# Designing a nanobody against putative uridine kinase C227.14

How can a binder cover exposed leucines while satisfying the acidic and basic side chains around them? That is the problem posed by this site on putative uridine kinase C227.14 from Schizosaccharomyces pombe.

Target sequence: MALQVDAPDVSSYDELYNRAVELLKHQQRVLIGLAGGPGSGKSTLCAILAKAWNERFGSEIVKIIPMDGFHYSLEELDRFDNPEKARALRGAEWTFDADLFYSLVRLMKKITDRELYAPSFDHAIGDPVVDDICVEPKNRILIFEGNYLLLNKPPWSDACKLYDIKAYLPVEHSVARARVAHRHLVSGLCATEEEAIERTDRNDMINLTFVEKNMVTPDIVLQQLRLKTVKTSSL

Starting nanobody: QWQLVESGGGLVQAGGSLRLSCTASGFTFRRWYMGWYRQTAGNEREWVAFITFGGKTQYADSVKGRFTISRDNAKNTVYLQMNSLKPEDTAVYYCAAIPEPGDYDHWGQGTPVTVSS

Here is the predicted structure of the unmutated complex.
């Protein structure tokens, strides 16, 4: 979505909420698969939605489970046939433990009466942290968010059969490119703007295109977060 | 085809201890949740203990403080240390890879435990 295009319609967020609430009348747990490519802003959107929905319910009914925790560890990548390539292209679909992800989606859908755990990703360490996210019975809405949640390729596509709602957050390529390059520079992954752009083009934009070309049809296409002129701070 | 093989059961006096083992074959059970269940004749299997890949544990109230579940991922093996055994603990004990056992064909043969007074 372009920056300030006519005031974006936010009714898609309300539609997602209303469908989730309707499902809660009939089942203990609702699973939302929320996909978006690199730079889409999906993590920010999920955090905003979870906060708003939890406030409306007066409890932590929503839990977010980011796909980031399902990266193969750096140690695991070093056991690949070409470890240099695996590390260089970290973030590509095949650098994630998709089988573990699918297994945990099955687990979270099936077992609703006790604590379960999912891995997180620690950016300071640069690696997954086992059992870091606790999912409790009170967490009746689970939002899985990540690049490949709607990918039309097993086992990702098998997980799609388990989501109650499939949501997609599209992003214009120029916006995604700028956001990702900036993130690479600020995080210290890249030392210069030129290096950050080159890495973004070589890796993240390829992954974005891959997602766009190979996804199942979402149930809801979400509007981008509004951006006014020069700042994202209002998000 | 994968399978789970339980061992270590037997006859023991009340107050005694046993250690059950469960070894996977046909697959590597890294990153799987594992559990122990038990069954008496004419009843449904009941959950006993649960361990995540990272080692977090949960127990049924009836065994909490007496039983300890653990795992050795290098050996594809999960254990159940049973202390202070009671006649009520008499059952056939099964391990399972989680998600839920129910009527899954992923059950092993079980290992019988008899606790006599």
């Amino acid at each position: 979505m372009a920056l300030q295009v006519d005031a974006p319609d936010v009714s898609s967020y309300d539609e997602l909420y209303n469908r989730a609430v309707e499902l809660l009348k009939h089942q203990q747990r609702v699973l939302i698969g929320l996909a978006g490519g690199p730079g889409s802003g999906k993590s920010t959107l999920c955090a905003i939605l979870a906060k708003a929905w939890n406030e409306r319910f007066g409890s932590e009914i929503v839990k977010i489970i980011p796909m980031d925790g399902f990266h193969y560890s750096l140690e695991e990548l070093d056991r690949f046939d070409n470890p240099e390539k695996a590390r260089a292209l970290r973030g590509a679909e095949w650098t994630f433990d998709a089988d573990l992800f699918y297994s945990l989606v099955r687990l979270m859908k099936k077992i609703t009466d006790r604590e379960l755990y999912a891995p997180s990703f620690d950016h300071a360490i640069g690696d997954p942290v086992v059992d870091d996210i606790c999912v409790e019975p009170k967490n009746r809405i689970l939002i899985f968010e990540g690049n490949y949640l709607l990918l039309n390729k097993p086992p990702w596509s098998d997980a799609c059969k388990l989501y109650d709602i499939k949501a997609y957050l599209p992003v214009e390529h120029s916006v995604a490119r700028a956001r990702v390059a900036h993130r690479h520079l600020v995080s210290g992954l890249c030392a210069t703007e030129e290096e950050a752009i080159e890495r973004t083009d070589r890796n993240d934009m390829i992954n974005l295109t891959f997602v766009e070309k190979n996804m199942v049809t979402p149930d809801i296409v979400l509007q981008q977060l509004r951006l006014k002129t020069v700042k994202t701070s209002s998000l | 085809q994968w399978q789970l093989v339980e061992s270590g059961g037997g006859l023991v006096q009340a107050g005694g201890s046993l250690r059950l083992s469960c070894t996977a074959s046909g697959f590597t059970f890294r990153r799987w949740y594992m559990g122990w269940y038990r069954q008496t004749a004419g009843n449904e299997r009941e959950w006993v203990a649960f361990i995540t890949f990272g080692g977090k544990t949960q127990y049924a109230d009836s065994v909490k403080g007496r039983f300890t579940i653990s795992r050795d991922n290098a050996k594809n093996t999960v254990y159940l240390q049973m202390n202070s055994l009671k006649p009520e603990d008499t059952a056939v004990y099964y391990c399972a890879a989680i998600p839920e056992p129910g009527d899954y064909d992923h059950w092993g043969q079980g290992t019988p435990v008899t606790v006599s007074s």

Every structure and binding outcome here comes from computation, not experiment. Numbering runs sequentially along each chain rather than following an antibody scheme. Replacements are always in the binder, and each variant is compared with the parent sequence, the best design so far.

## 1. K56Y+P99Y

K56 in CDR2 rests against target Y117 and D131, and P99 in CDR3 against target R106 and L107. What happens when both become tyrosine?

Prediction: Predicted binding is far weaker, and the parent sequence stays. No reliable pose emerges. The rings may crowd the interface, or losing proline may loosen CDR3, but neither replacement can be blamed individually.

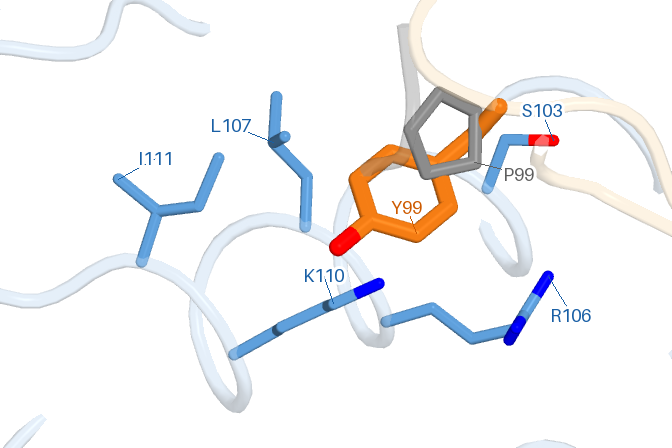
P99Y near target S103, R106, L107, K110 and I111, with the old binder overlaid on the new pose (old side chain gray, new orange, target blue). Dashes in these pictures mark polar contacts in a single prediction; the description keeps to bonds found in a majority of the models.

## 2. W32Y+Q58Y

W32 in CDR1 grazes target S103, while Q58 in CDR2 contacts target E115 and hydrogen-bonds to its backbone. How do tyrosines fare here?

Prediction: This variant is expected to be a much stronger binder and becomes the parent sequence. Y32 still only grazes S103, while Y58 lies against target R114, E115 and Y117 and hydrogen-bonds to E115. Binder R30 and R31 gain salt bridges to target E76 and D99, respectively. This variant alone cannot show which replacement matters.

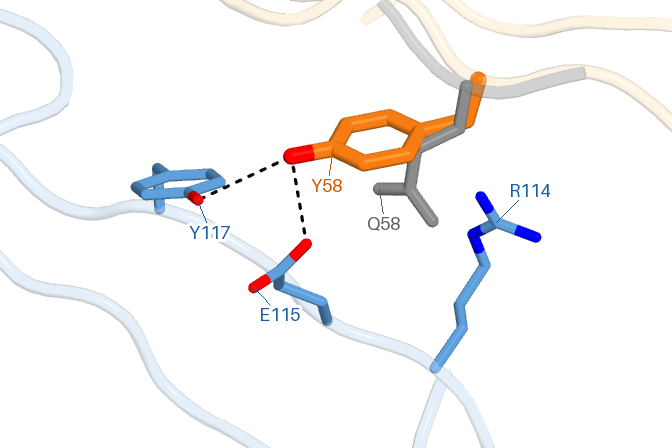
Q58Y beside target R114, E115 and Y117.

## 3. F50Y

F50 in CDR2 leans on target R114. What does adding a hydroxyl do?

Prediction: Predicted affinity is about the same, so F50 stays. Y50 keeps that contact, reaches target L116 and hydrogen-bonds to the E115 backbone. Binder Y32 and I98 also gain contacts. The cost of stripping water from the hydroxyl may offset these additions.

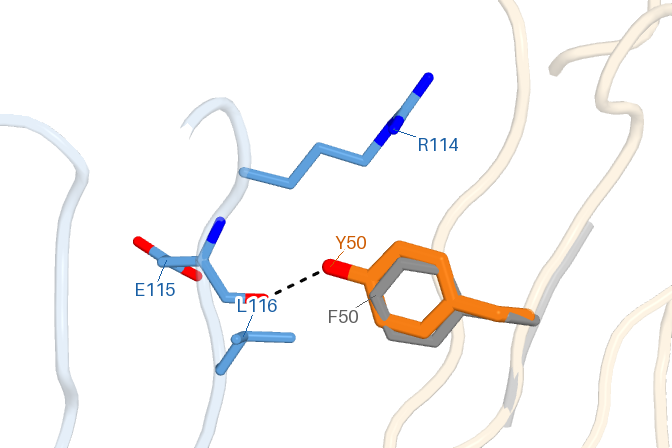
F50Y beside target R114, E115 and L116.

## 4. Y33I

Y33 in CDR1 covers target L107 and L116 and hydrogen-bonds to the backbone of target Y117. How does isoleucine compare?

Prediction: The replacement is predicted to be severely damaging and is dropped. The complex cannot be modelled with confidence. Isoleucine is hydrophobic but lacks tyrosine's reach and hydroxyl, so one or both probably matter.

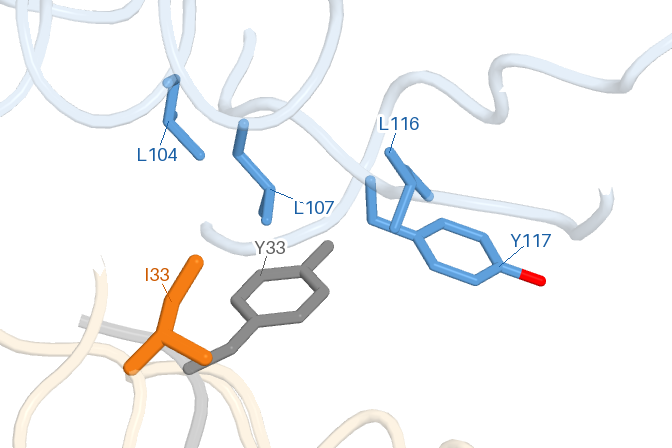
Y33I among target L104, L107, L116 and Y117.

## 5. Y104F

Binder Y104 in CDR3 has no lasting contact with the target. Does removing its hydroxyl matter?

Prediction: Y104F is predicted to be tolerated, without displacing the parent sequence. F104 also stays off the target, which likely explains the result, although binder I98 gains contact with target L107.

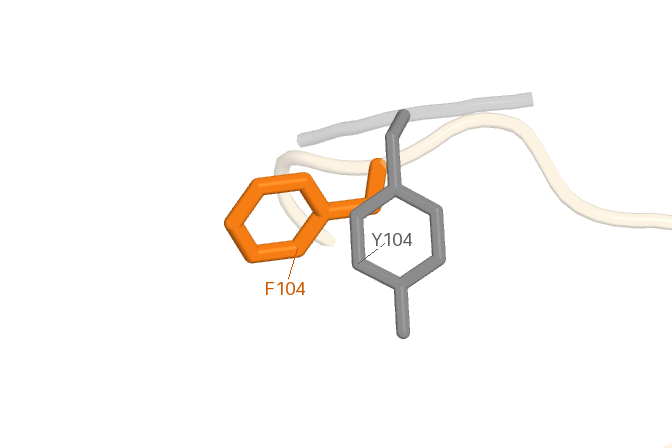
Y104F, with no target residue close enough to draw.

## 6. Y58Q

Binder Y58 lies against target R114, E115 and Y117, with a hydrogen bond to E115. What follows from restoring glutamine?

Prediction: Predicted affinity is slightly higher, making this the parent sequence. Q58 hydrogen-bonds to the target E115 backbone, and binder I98 meets target L107. Only W32Y now differs from the start, so it accounts for the earlier large gain. Its faint contact does not explain why; perhaps the smaller ring lets CDR1 position its arginines better.

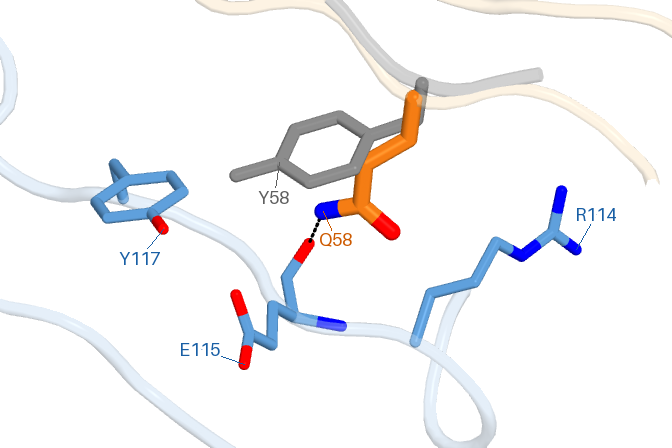
Y58Q beside target R114, E115 and Y117.

## 7. W2V+E44K

Framework residues W2 and E44 make no persistent target contact. What comes of shrinking one and reversing the other's charge?

Prediction: Predicted binding is essentially unchanged, and neither replacement is kept. Neither new side chain engages the target. A salt bridge appears between binder D105 and target K110, possibly balancing the loss of binder R30's bridge to target E76 and binder F53's contact with target L104.

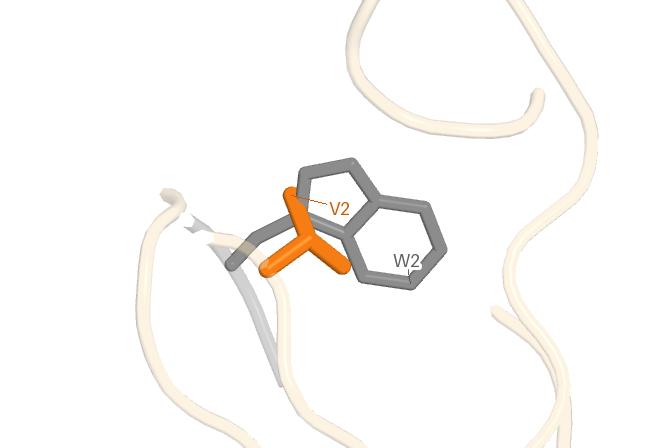
W2V, with no target residue close enough to draw.

## 8. Y104F+H106S

Neither Y104 nor H106 in CDR3 consistently touches the target. What if they change together?

Prediction: The pair is predicted to be tolerated but is not carried forward. Both new residues remain out of steady contact, so the interface probably depends little on them.

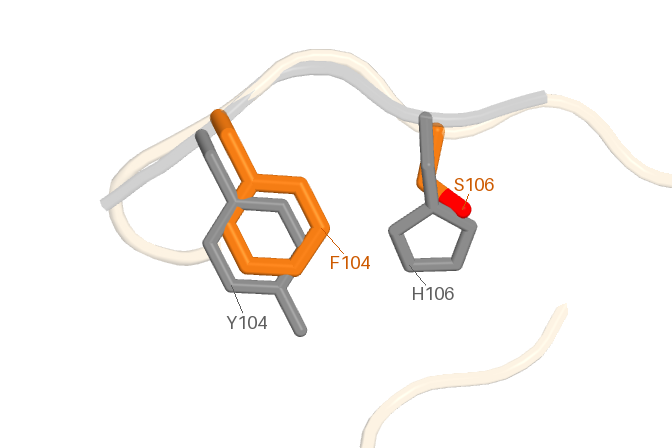
Y104F+H106S, with no target residue close enough to draw.

## 9. F50Y+Q58I

Binder F50 now rests on target R114 and L116, and Q58 bonds to the target E115 backbone. What if the first becomes more polar and the second nonpolar?

Prediction: Predicted affinity hardly moves, and the parent sequence stays. Y50 adds contact with target I111 and a hydrogen bond to R114, while I58 sits against target E115 and Y117. Binder T52 gains packing against target D131, but binder G54 loses its bond to that residue and R30 its bridge to target E76. The gains and losses may cancel.

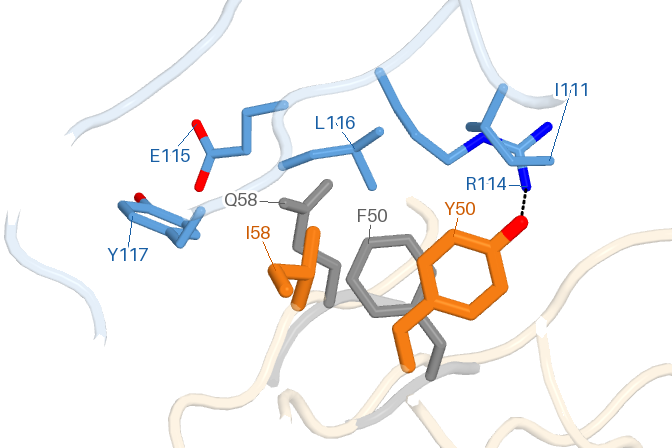
F50Y+Q58I near target I111, R114, E115, L116 and Y117.

## 10. Q58I+P101Y

Binder Q58 bonds to the target E115 backbone, and P101 in CDR3 brushes target R106. How do isoleucine and tyrosine perform?

Prediction: This variant is expected to bind about as well as the parent sequence, which is retained. I58 touches target Y117, while Y101 finds no steady partner. Binder R31 gains a hydrogen bond to target Y72, and Y32 gains one to target R106. These may compensate for lost CDR3 contacts, including those of binder E100 with target R106 and K110.

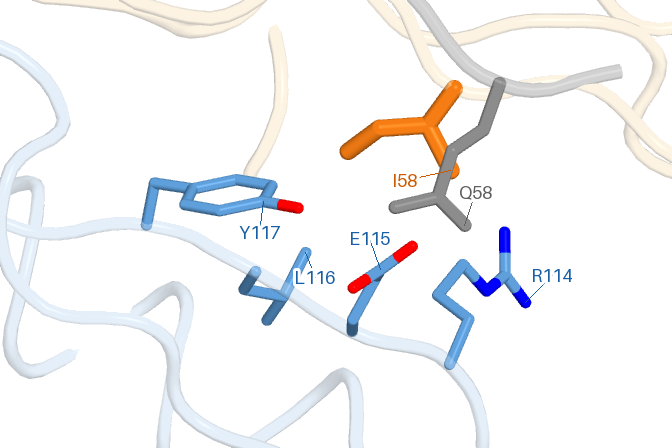
Q58I near target R114, E115, L116 and Y117.

## 11. Q58H

What happens when histidine replaces binder Q58, the hydrogen-bond partner of the target E115 backbone?

Prediction: Predicted binding is similar, so Q58 stays. H58 gives up the bond and leans on target R114, suggesting that this position can engage the target in several comparable ways.

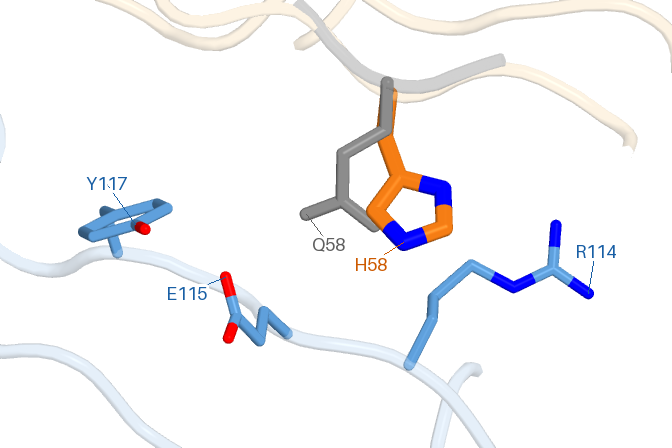
Q58H beside target R114, E115 and Y117.

## 12. W47L+D103E+P112L

Framework W47 lies against target R114, whereas D103 in CDR3 and framework P112 have no stable target contact. What is the effect of replacing all three?

Prediction: The combination is predicted to be advantageous and becomes the parent sequence. L47 still touches target R114, and binder E103 and L112 remain unengaged. The contacts do not explain the gain, and no single replacement can take credit.

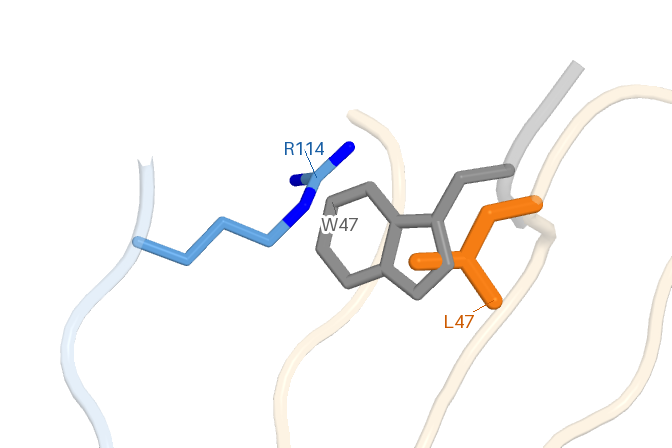
W47L beside target R114.

## 13. G54N+I98E+P99F

The backbone of G54 in CDR2 hydrogen-bonds to target D131. In CDR3, I98 skims target L107 and I111, and P99 rests on target R106 and L107. How does this triple replacement fare?

Prediction: Predicted affinity is far lower, and the variant is discarded. With no dependable pose, the cause is uncertain. Asparagine may strain the glycine turn, glutamate puts charge near hydrophobic residues, and phenylalanine may not fit proline's space.

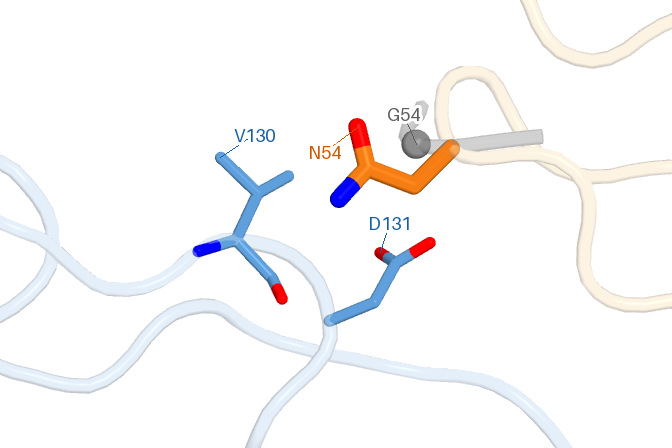
G54N near target V130 and D131.

## 14. F50M

Binder F50 contacts target R114 and L116. What does flexible methionine do in place of the ring?

Prediction: F50M is predicted to be tolerated but is not adopted. M50 touches only target R114, and binder L47 loses its contact with that residue. An aromatic ring appears optional here.

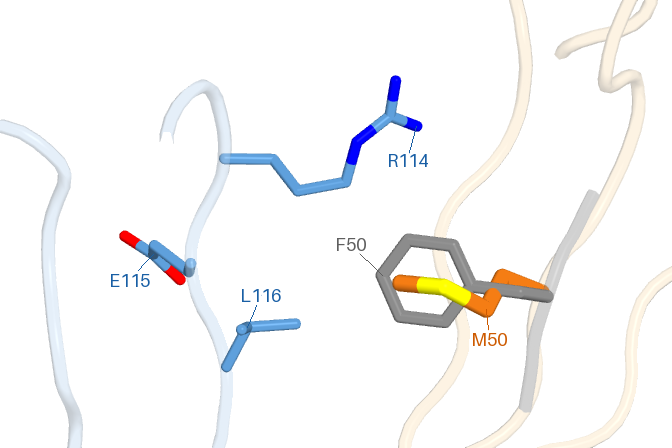
F50M beside target R114, E115 and L116.

## What this target wants from a binder

The best design overall carries W32Y+W47L+D103E+P112L. Its interface is confidently modelled, and its predicted binding is far stronger than that of the starting nanobody.

Final sequence: QWQLVESGGGLVQAGGSLRLSCTASGFTFRRYYMGWYRQTAGNERELVAFITFGGKTQYADSVKGRFTISRDNAKNTVYLQMNSLKPEDTAVYYCAAIPEPGEYDHWGQGTLVTVSS

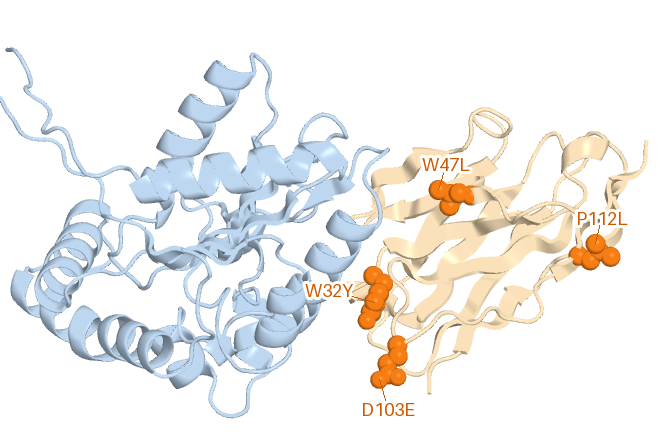
The final complex, with the target pale blue, the binder pale orange and side chains that differ from the start as orange spheres.

The predictions favor a hydrophobic center bordered by complementary charges. Binder Y33 covers target L107 and L116 while bonding to the Y117 backbone, and binder F53 covers target L100 and L104. Binder R30 and R31 pair with the target's acidic E76, D97 and D99, and binder E100 with target R106 and K110. Binder T52 and the G54 backbone hydrogen-bond to target D131. Of these binder residues, only Y33 is tested alone.

The predictions also favor tyrosine over tryptophan at binder position 32, and L47, E103 and L112 as a group. Position 50 accepts phenylalanine, tyrosine or methionine, and position 58 accepts varied side chains, with glutamine slightly ahead of tyrosine. Extra contacts at either need not raise predicted affinity.

They argue against isoleucine at binder position 33. They also suggest avoiding a large aromatic in place of P99, though both such variants carry other replacements (K56Y, or G54N+I98E) that may be responsible.